Side-chain changes in a nanobody against antibiotic biosynthesis monooxygenase

Target, a bacterial antibiotic biosynthesis monooxygenase: MISVVATITAREGGLPELLEHINDNLPSVRAEHGCIEYLPMVDAESGMAAQVNDSNVVIMLEKWETMEALHDHAIAPHMLDYREKVKDIVQSVSLKVLEPA

Starting nanobody, numbered sequentially along the chain: EVQLVESGGGLVKPGGSLRLSCAASGFPVSRYAMAWFRQAPGKEREFVSAIATEFFILYADSVKGRFTISRDNAKNSLYLQMNSLRAEDTAVYYCAASQSGSGWYEPGRIDVWGQGTLVTVSS

In silico complex, binder last:
């Protein structure tokens, strides 16, 4: 099992449009071989003082059965199409690829 | 016809640098996992590096920090900048393409191979 945390920063005011494209792509990603979870997440209202907030960030929480499945995901046709659609919205992406300790 | 043509191989002294090029025709490099493999005399073809997207760049441990893979979608080309070359880097270097991101570690999953270009690192 491979877990991924992708931190995606949108341009100022771009997060709603980015989320539209992410949500449109969800059925295709979730149908991929080896996709266990693929969840777009935004800041919750927790009331916890230590919480870091960024209104232009979406975090993708992902689980993949194998590293092979994650690698196939990277160049799946719907992912390539999605990246083209959001290229002018997304300012940066940071990835953590994780395994059970 | 789908084709990969490597160039830029040659003789270089240890510690030297070399830049390999690979021209692709018949398909866009932007839609494939592109990779470099190498084969030393008497050894099996081994993975060197792969690039699929700006987020998907892999290196074999033996070349990390010394080699840099890149591509130019406008020129439909793949590159390998090789720095701090060692005698152990002597091999025929192959350009490779796969429609699967996982193909980089299994030669049998490569859809297209180039002809190879020889790199010799010797005093």

All structures and effects on binding described here come from computer prediction, and none from laboratory measurement.

1. Q: The binder's Ala33 grazes target Ile75, while its Ser102, in CDR3, hydrogen-bonds to target Glu68 and Asp72. What do Ala33→Leu and Ser102→Lys do together?

A: Predicted affinity is far lower, and no reliable binding arrangement emerges. Lysine complements the acids in charge but may be too long to replace serine's close hydrogen bonds; leucine could also be responsible.

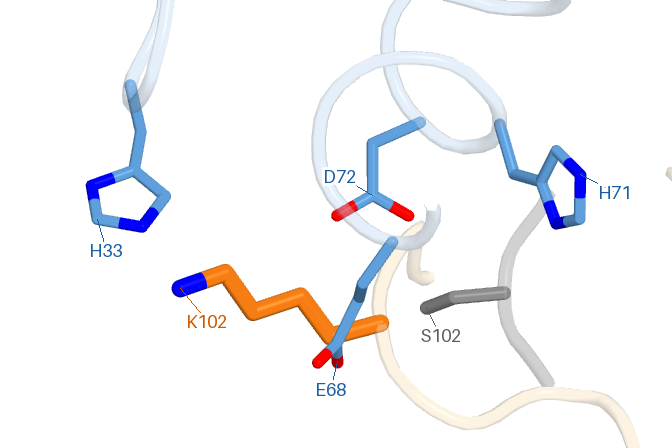
Ser102→Lys is overlaid on the earlier pose near target Glu68 and Asp72, with the old side chain gray, the new one orange and target residues blue. These views use one predicted model apiece and draw its polar contacts as dashes; the text follows the consensus of the predictions, so the two can differ.

2. Q: The binder's Phe56, in CDR2, rests against target His71 and Ala74. What if Phe56→Arg accompanies Ser102→Asn, at the serine that bonds to the two acids?

A: The pair is computed to be strongly unfavorable, leaving the binder's placement uncertain. Aromatic packing and hydrogen bonding may both suffer.

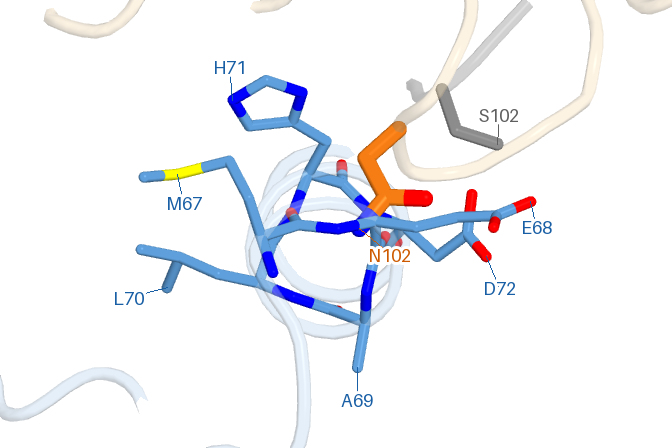
Ser102→Asn is overlaid on the earlier pose beside target Glu68, His71 and Asp72.

3. Q: What does Phe56→Ser do alone, replacing the binder's ring at target His71 and Ala74?

A: It is expected to reduce affinity greatly, and no dependable complex is modelled. This isolates position 56, where small, polar serine probably cannot supply the ring's packing surface.

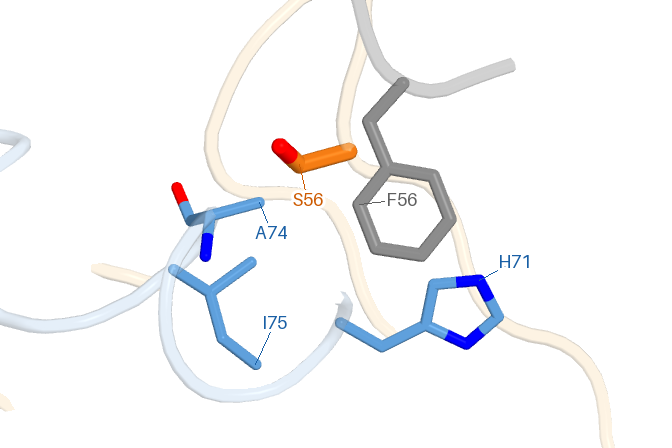
Phe56→Ser appears with target His71, Ala74 and Ile75.

4. Q: The binder's Leu58 only brushes target His71, as its Gln99 does target Ile75. How do Leu58→Tyr and Gln99→Met fare?

A: They are predicted to destabilize the complex severely. With no trustworthy arrangement to inspect, contacts cannot explain the loss or assign it to either change.

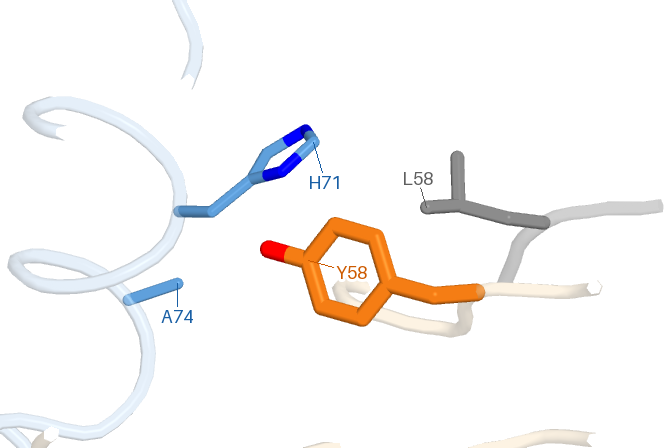
Leu58→Tyr appears beside target His71 and Ala74.

5. Q: The binder's Ala52, in CDR2, scarcely reaches target Ile75, and its Ser100, in CDR3, hydrogen-bonds to target Asp72. What follows from Ala52→Ile and Ser100→Arg?

A: Predicted affinity is higher, and both changes carry forward. Ile52 packs against target His71 and Ile75, while Arg100 forms a salt bridge with target Asp72. Added nonpolar surface and charge pairing together seem to outweigh three losses: the binder's Ser102 hydrogen bond and Arg109 salt bridge to target Glu68, and its Trp104 packing against target His71.

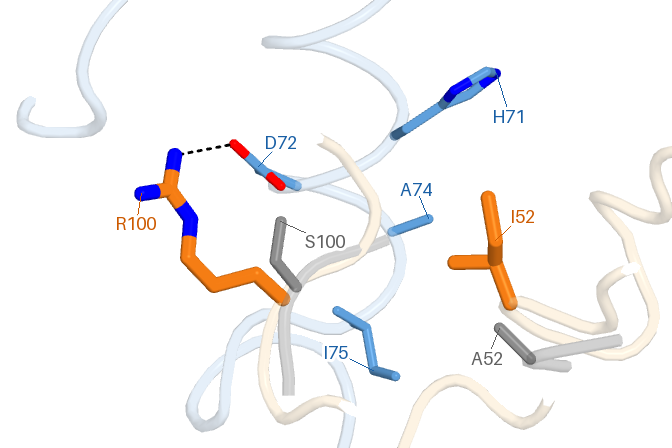
Ser100→Arg and Ala52→Ile are shown with target His71, Asp72 and Ile75.

6. Q: The binder's Tyr32 skims target Ile75, and its Gly101 makes a backbone hydrogen bond to target Asp72. What about Tyr32→Glu with Gly101→Asp?

A: Against the best design so far, predicted affinity is much lower, with no convincing placement. New negative charge near target Asp72 may be repelled, and the loop may need glycine's flexibility.

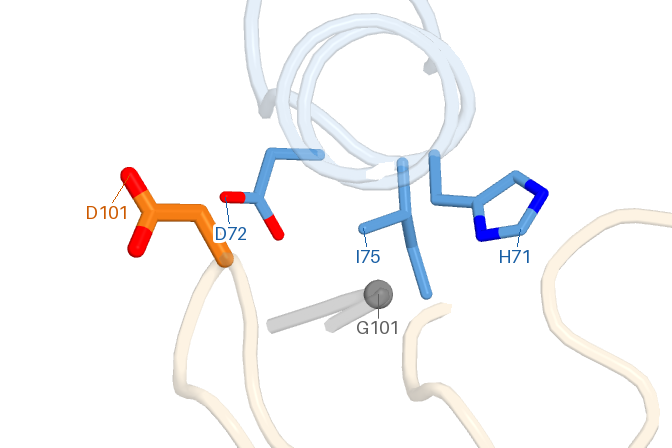
Gly101→Asp is overlaid on the earlier pose near target His71, Asp72 and Ile75.

7. Q: The binder's Trp104, in CDR3, now has no consistent target contact. What does Trp104→Phe do?

A: It is expected to enhance affinity greatly and is kept. Phe104 itself only grazes target His71, but target Glu68 gains a salt bridge from binder Arg100, plus packing and a hydrogen bond to its backbone from binder Tyr105. The smaller ring probably lets its neighbors settle against the target helix.

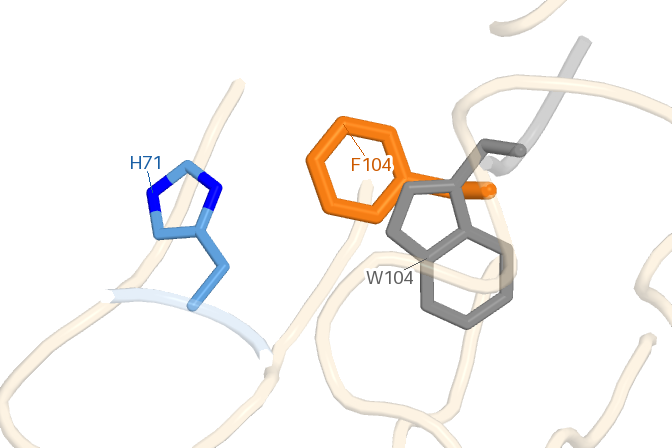
Trp104→Phe appears beside target His71.

8. Q: The binder's Val29 has no regular target partner, whereas its Tyr105 packs against and hydrogen-bonds to target Glu68 and His71. How do Val29→Leu and Tyr105→Pro compare?

A: This candidate is computed to be highly unfavorable. Neither new residue holds a target contact, and binder Arg100 and Arg109 lose salt bridges to target Glu68. Removing tyrosine's ring and hydroxyl is the likelier cause, though it is not tested alone.

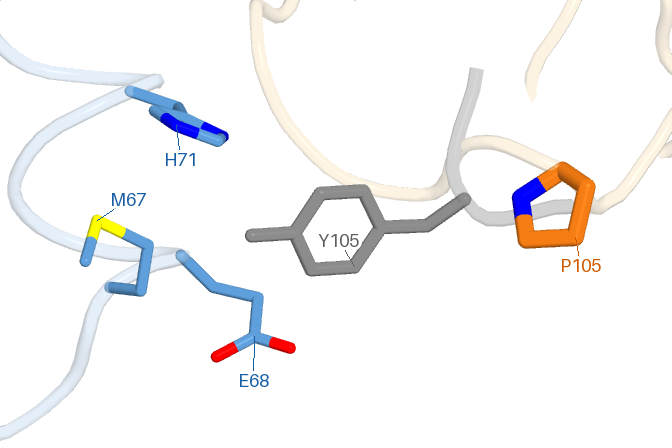
Tyr105→Pro is shown with target Met67, Glu68 and His71.

9. Q: The binder's Gly101 bonds through backbone to target Asp72, and its Phe104 lightly meets target His71. What comes of Gly101→Asp with Phe104→Tyr?

A: Predicted affinity is far lower, and the binding geometry is unresolved. A second loss involving Asp101 suggests that an acid suits this spot poorly, although the added hydroxyl may contribute.

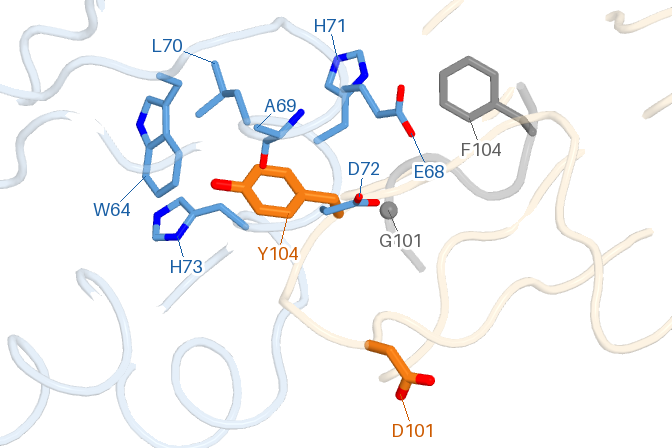
Gly101→Asp and Phe104→Tyr are overlaid on the earlier pose near target Glu68, His71 and Asp72.

10. Q: The binder's Leu58 now lies against target His71, and its Ser98 just reaches target Ile75. What happens with Leu58→Lys and Ser98→Met?

A: They are predicted to destabilize the complex greatly, and no credible arrangement results. Lysine may put charge where packing is needed, or methionine may crowd CDR3.

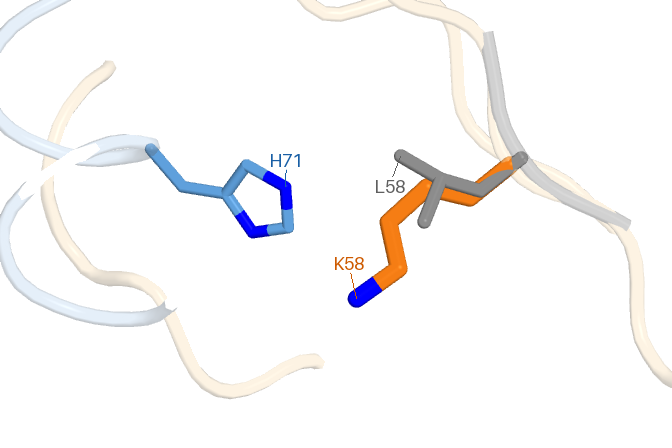
Leu58→Lys is overlaid on the earlier pose beside target His71.

11. Q: The binder's Ile52 contacts target His71 and Ile75, while its Phe55 covers Val93 and Leu95 on a target strand. What do Ile52→Gly and Phe55→Trp bring?

A: They are expected to reduce affinity. Gly52 hardly reaches target Ile75, and Trp55 meets target Arg83 and Val93 but not Leu95. Binder Thr53, Phe56 and Leu58 also lose contacts, suggesting that CDR2 packs as a unit.

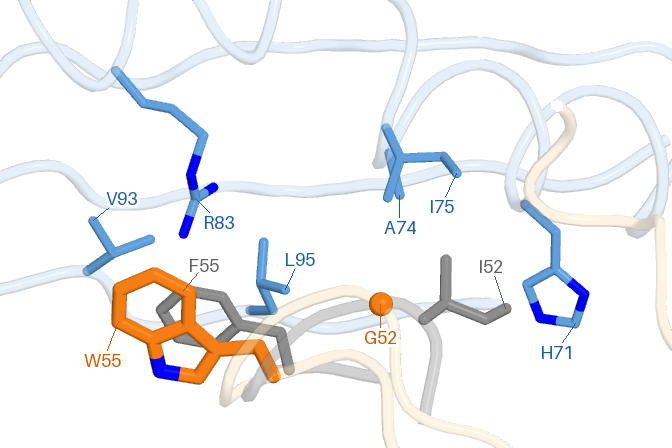
Phe55→Trp and Ile52→Gly appear with target His71, Ile75, Arg83, Val93 and Leu95.

12. Q: The binder's Arg31, in CDR1, rests on target Leu80 and pairs with target Asp81; its Ser102 touches target Glu68 and hydrogen-bonds to target Asp72. What about Arg31→Glu with Ser102→Thr?

A: The combination is computed to be very unfavorable, with no reliable placement. Charge reversal plausibly turns attraction to target Asp81 into repulsion, and threonine's methyl group may add crowding.

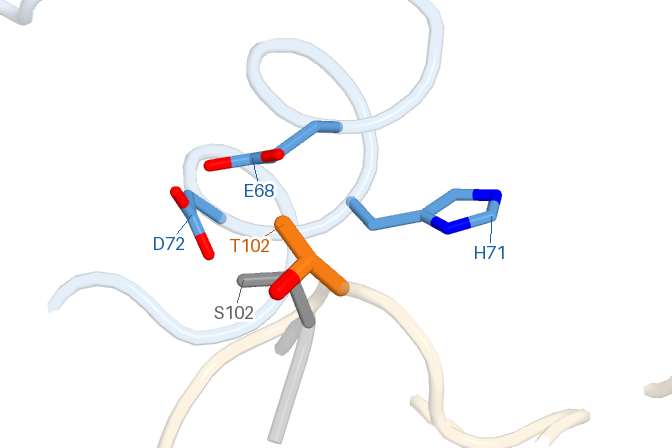
Ser102→Thr is shown with target Glu68, His71 and Asp72.

13. Q: The binder's Arg100 forms salt bridges with target Glu68 and Asp72, the acids its Ser102 also contacts. What if Arg100→Gln accompanies Ser102→Thr?

A: Predicted affinity is much lower. Gln100 only skims target Asp72 and Ile75, while Thr102 keeps the backbone hydrogen bond to target Asp72 but loses the side-chain one. Binder Tyr105 and Arg109 lose bonds to target Glu68, so the whole polar network appears weakened.

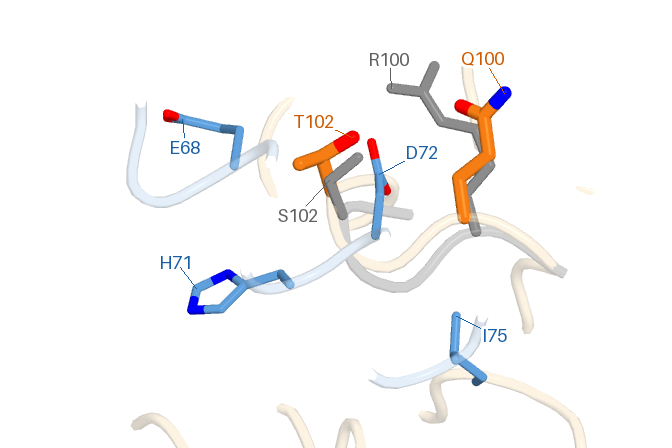
Ser102→Thr and Arg100→Gln appear with target Glu68, Asp72 and Ile75.

14. Q: The binder's Ile52 sits against target His71 and Ile75, and its Arg109 pairs with target Glu68. How do Ile52→Phe and Arg109→Gln fare?

A: They are expected to reduce affinity sharply. Phe52 keeps both partners, but binder Thr53, Phe55 and Phe56 lose contacts, and Gln109 makes no lasting one. The ring may displace its neighbors, compounding the missing salt bridge.

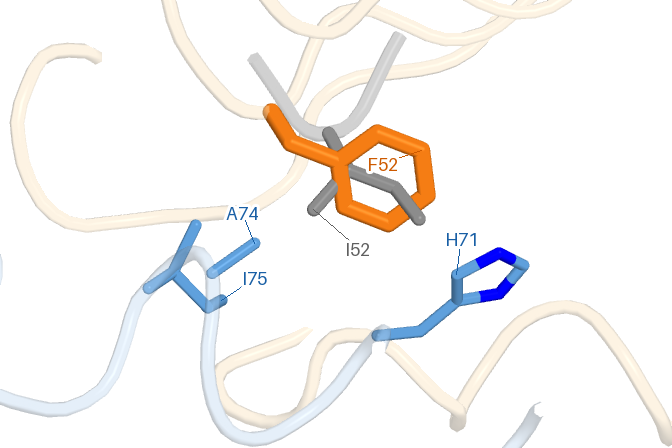
Ile52→Phe is shown with target His71, Ala74 and Ile75.

15. Q: The binder's Phe56 now packs against target Leu70, His71, Ala74 and Val97, and its Tyr105 engages target Glu68 and His71. What follows from Phe56→Leu and Tyr105→Trp?

A: The pair is predicted to destabilize the complex. Leu56 retains only target His71, and Trp105 has no stable contact. Hydrophobic character alone seems insufficient without a matching shape.

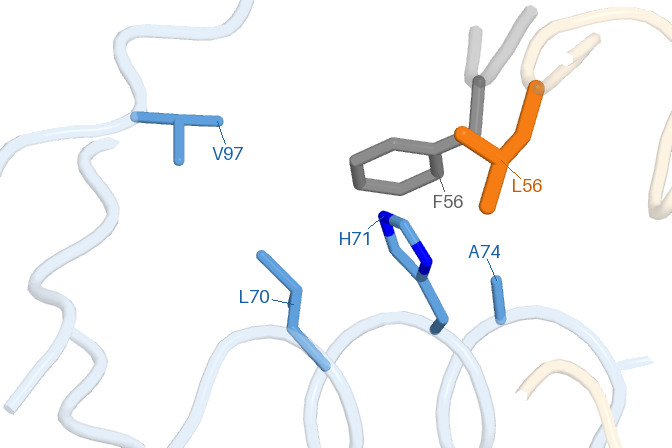
Phe56→Leu appears with target Leu70, His71, Ala74 and Val97.

16. Q: The binder's Tyr32, in CDR1, makes glancing contact with target Ile75. What does Tyr32→His do?

A: Predicted affinity is essentially unchanged, and the best design so far keeps tyrosine. His32 touches target Ile75 just as lightly, suggesting that either ring serves here.

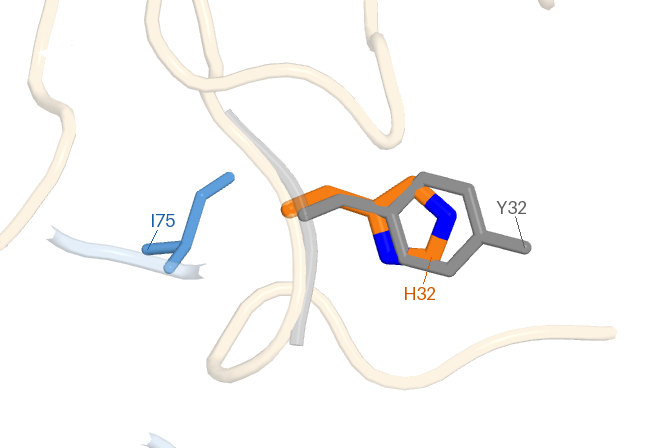
Tyr32→His appears beside target Ile75.

17. Q: The binder's Ser30 brushes target Leu80, and its Phe56 spans target Leu70, His71, Ala74 and Val97. What about Ser30→Arg with Phe56→Thr?

A: This candidate is computed to be unfavorable. Arg30 finds no consistent partner, Thr56 merely grazes target His71, and binder Phe55 loses target Leu95. The missing ring is the probable cause, in keeping with the other changes at position 56.

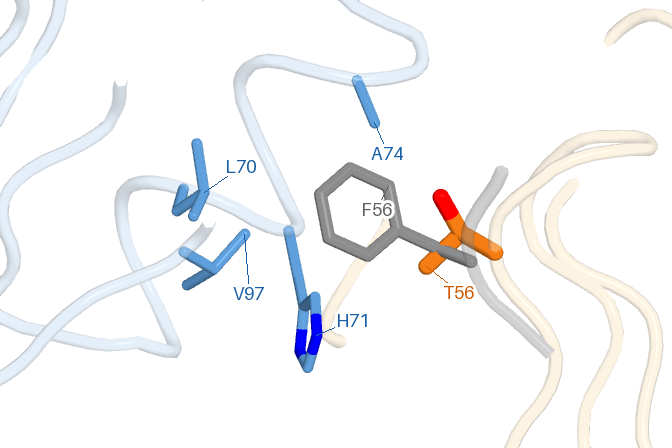
Phe56→Thr is shown with target Leu70, His71, Ala74 and Val97.

18. Q: The binder's Thr53 rests against target Ala74, and its Leu58 against target His71. What comes of Thr53→Asn with Leu58→Tyr?

A: They are predicted to stabilize the complex, and both are kept. Asn53 only skims target Ala74 and Arg83, but Tyr58 packs against and hydrogen-bonds to target His71, which binder Phe104 now packs against too. Tyrosine's added bond may explain the gain, though neither change is isolated. Candidate 4 also carries Tyr58, so any benefit apparently depends on the surrounding sequence.

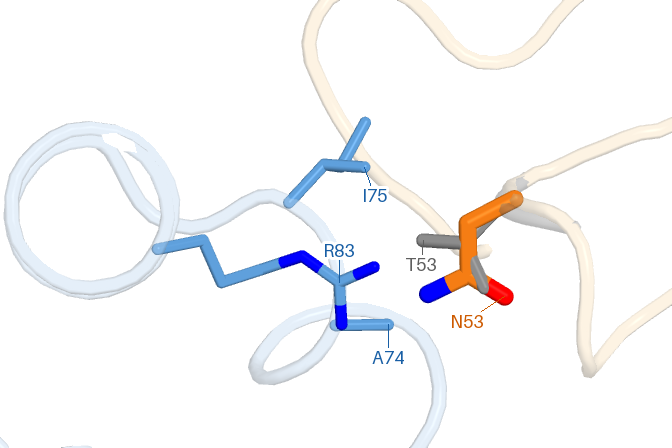
Thr53→Asn appears with target Ala74, Ile75 and Arg83.

The best design overall carries Ala52→Ile, Thr53→Asn, Leu58→Tyr, Ser100→Arg and Trp104→Phe. Its interface is modelled with confidence, and its predicted affinity is far higher than the starting design's.

Final sequence: EVQLVESGGGLVKPGGSLRLSCAASGFPVSRYAMAWFRQAPGKEREFVSAIINEFFIYYADSVKGRFTISRDNAKNSLYLQMNSLRAEDTAVYYCAASQRGSGFYEPGRIDVWGQGTLVTVSS

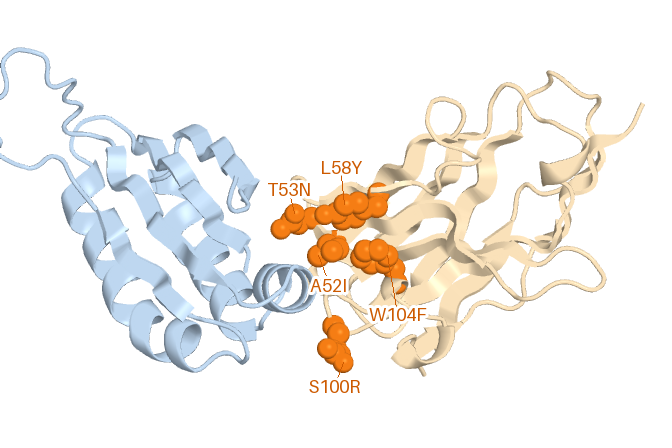
The whole final complex shows the target in pale blue, the binder in pale orange and side chains that differ from the start as orange spheres.

The predictions favor a binder that meets the target's acidic Glu68 and Asp72 with positive charge and hydrogen bonds from CDR3: arginines at 100 and 109, glycine at 101, serine at 102 and tyrosine at 105. Phenylalanine is preferred to tryptophan at binder position 104, probably because it leaves these neighbors room.

In CDR2, they favor closely fitted packing: Ile52 against target His71 and Ile75, Phe55 against target Val93 and Leu95, Phe56 against target Leu70, His71 and Ala74, and, in this setting, Tyr58 against target His71. Salt bridges from binder Arg31 to target Asp81 and from binder Glu54 to target Arg83 complete the interface.

The clearest thing to avoid is losing the binder's ring at 56. On the less certain evidence of paired changes, the predictions also disfavor acids at 31 or 101, neutral replacements for the CDR3 arginines, larger residues at 102, glycine or phenylalanine at 52, lysine at 58, and proline or tryptophan at 105.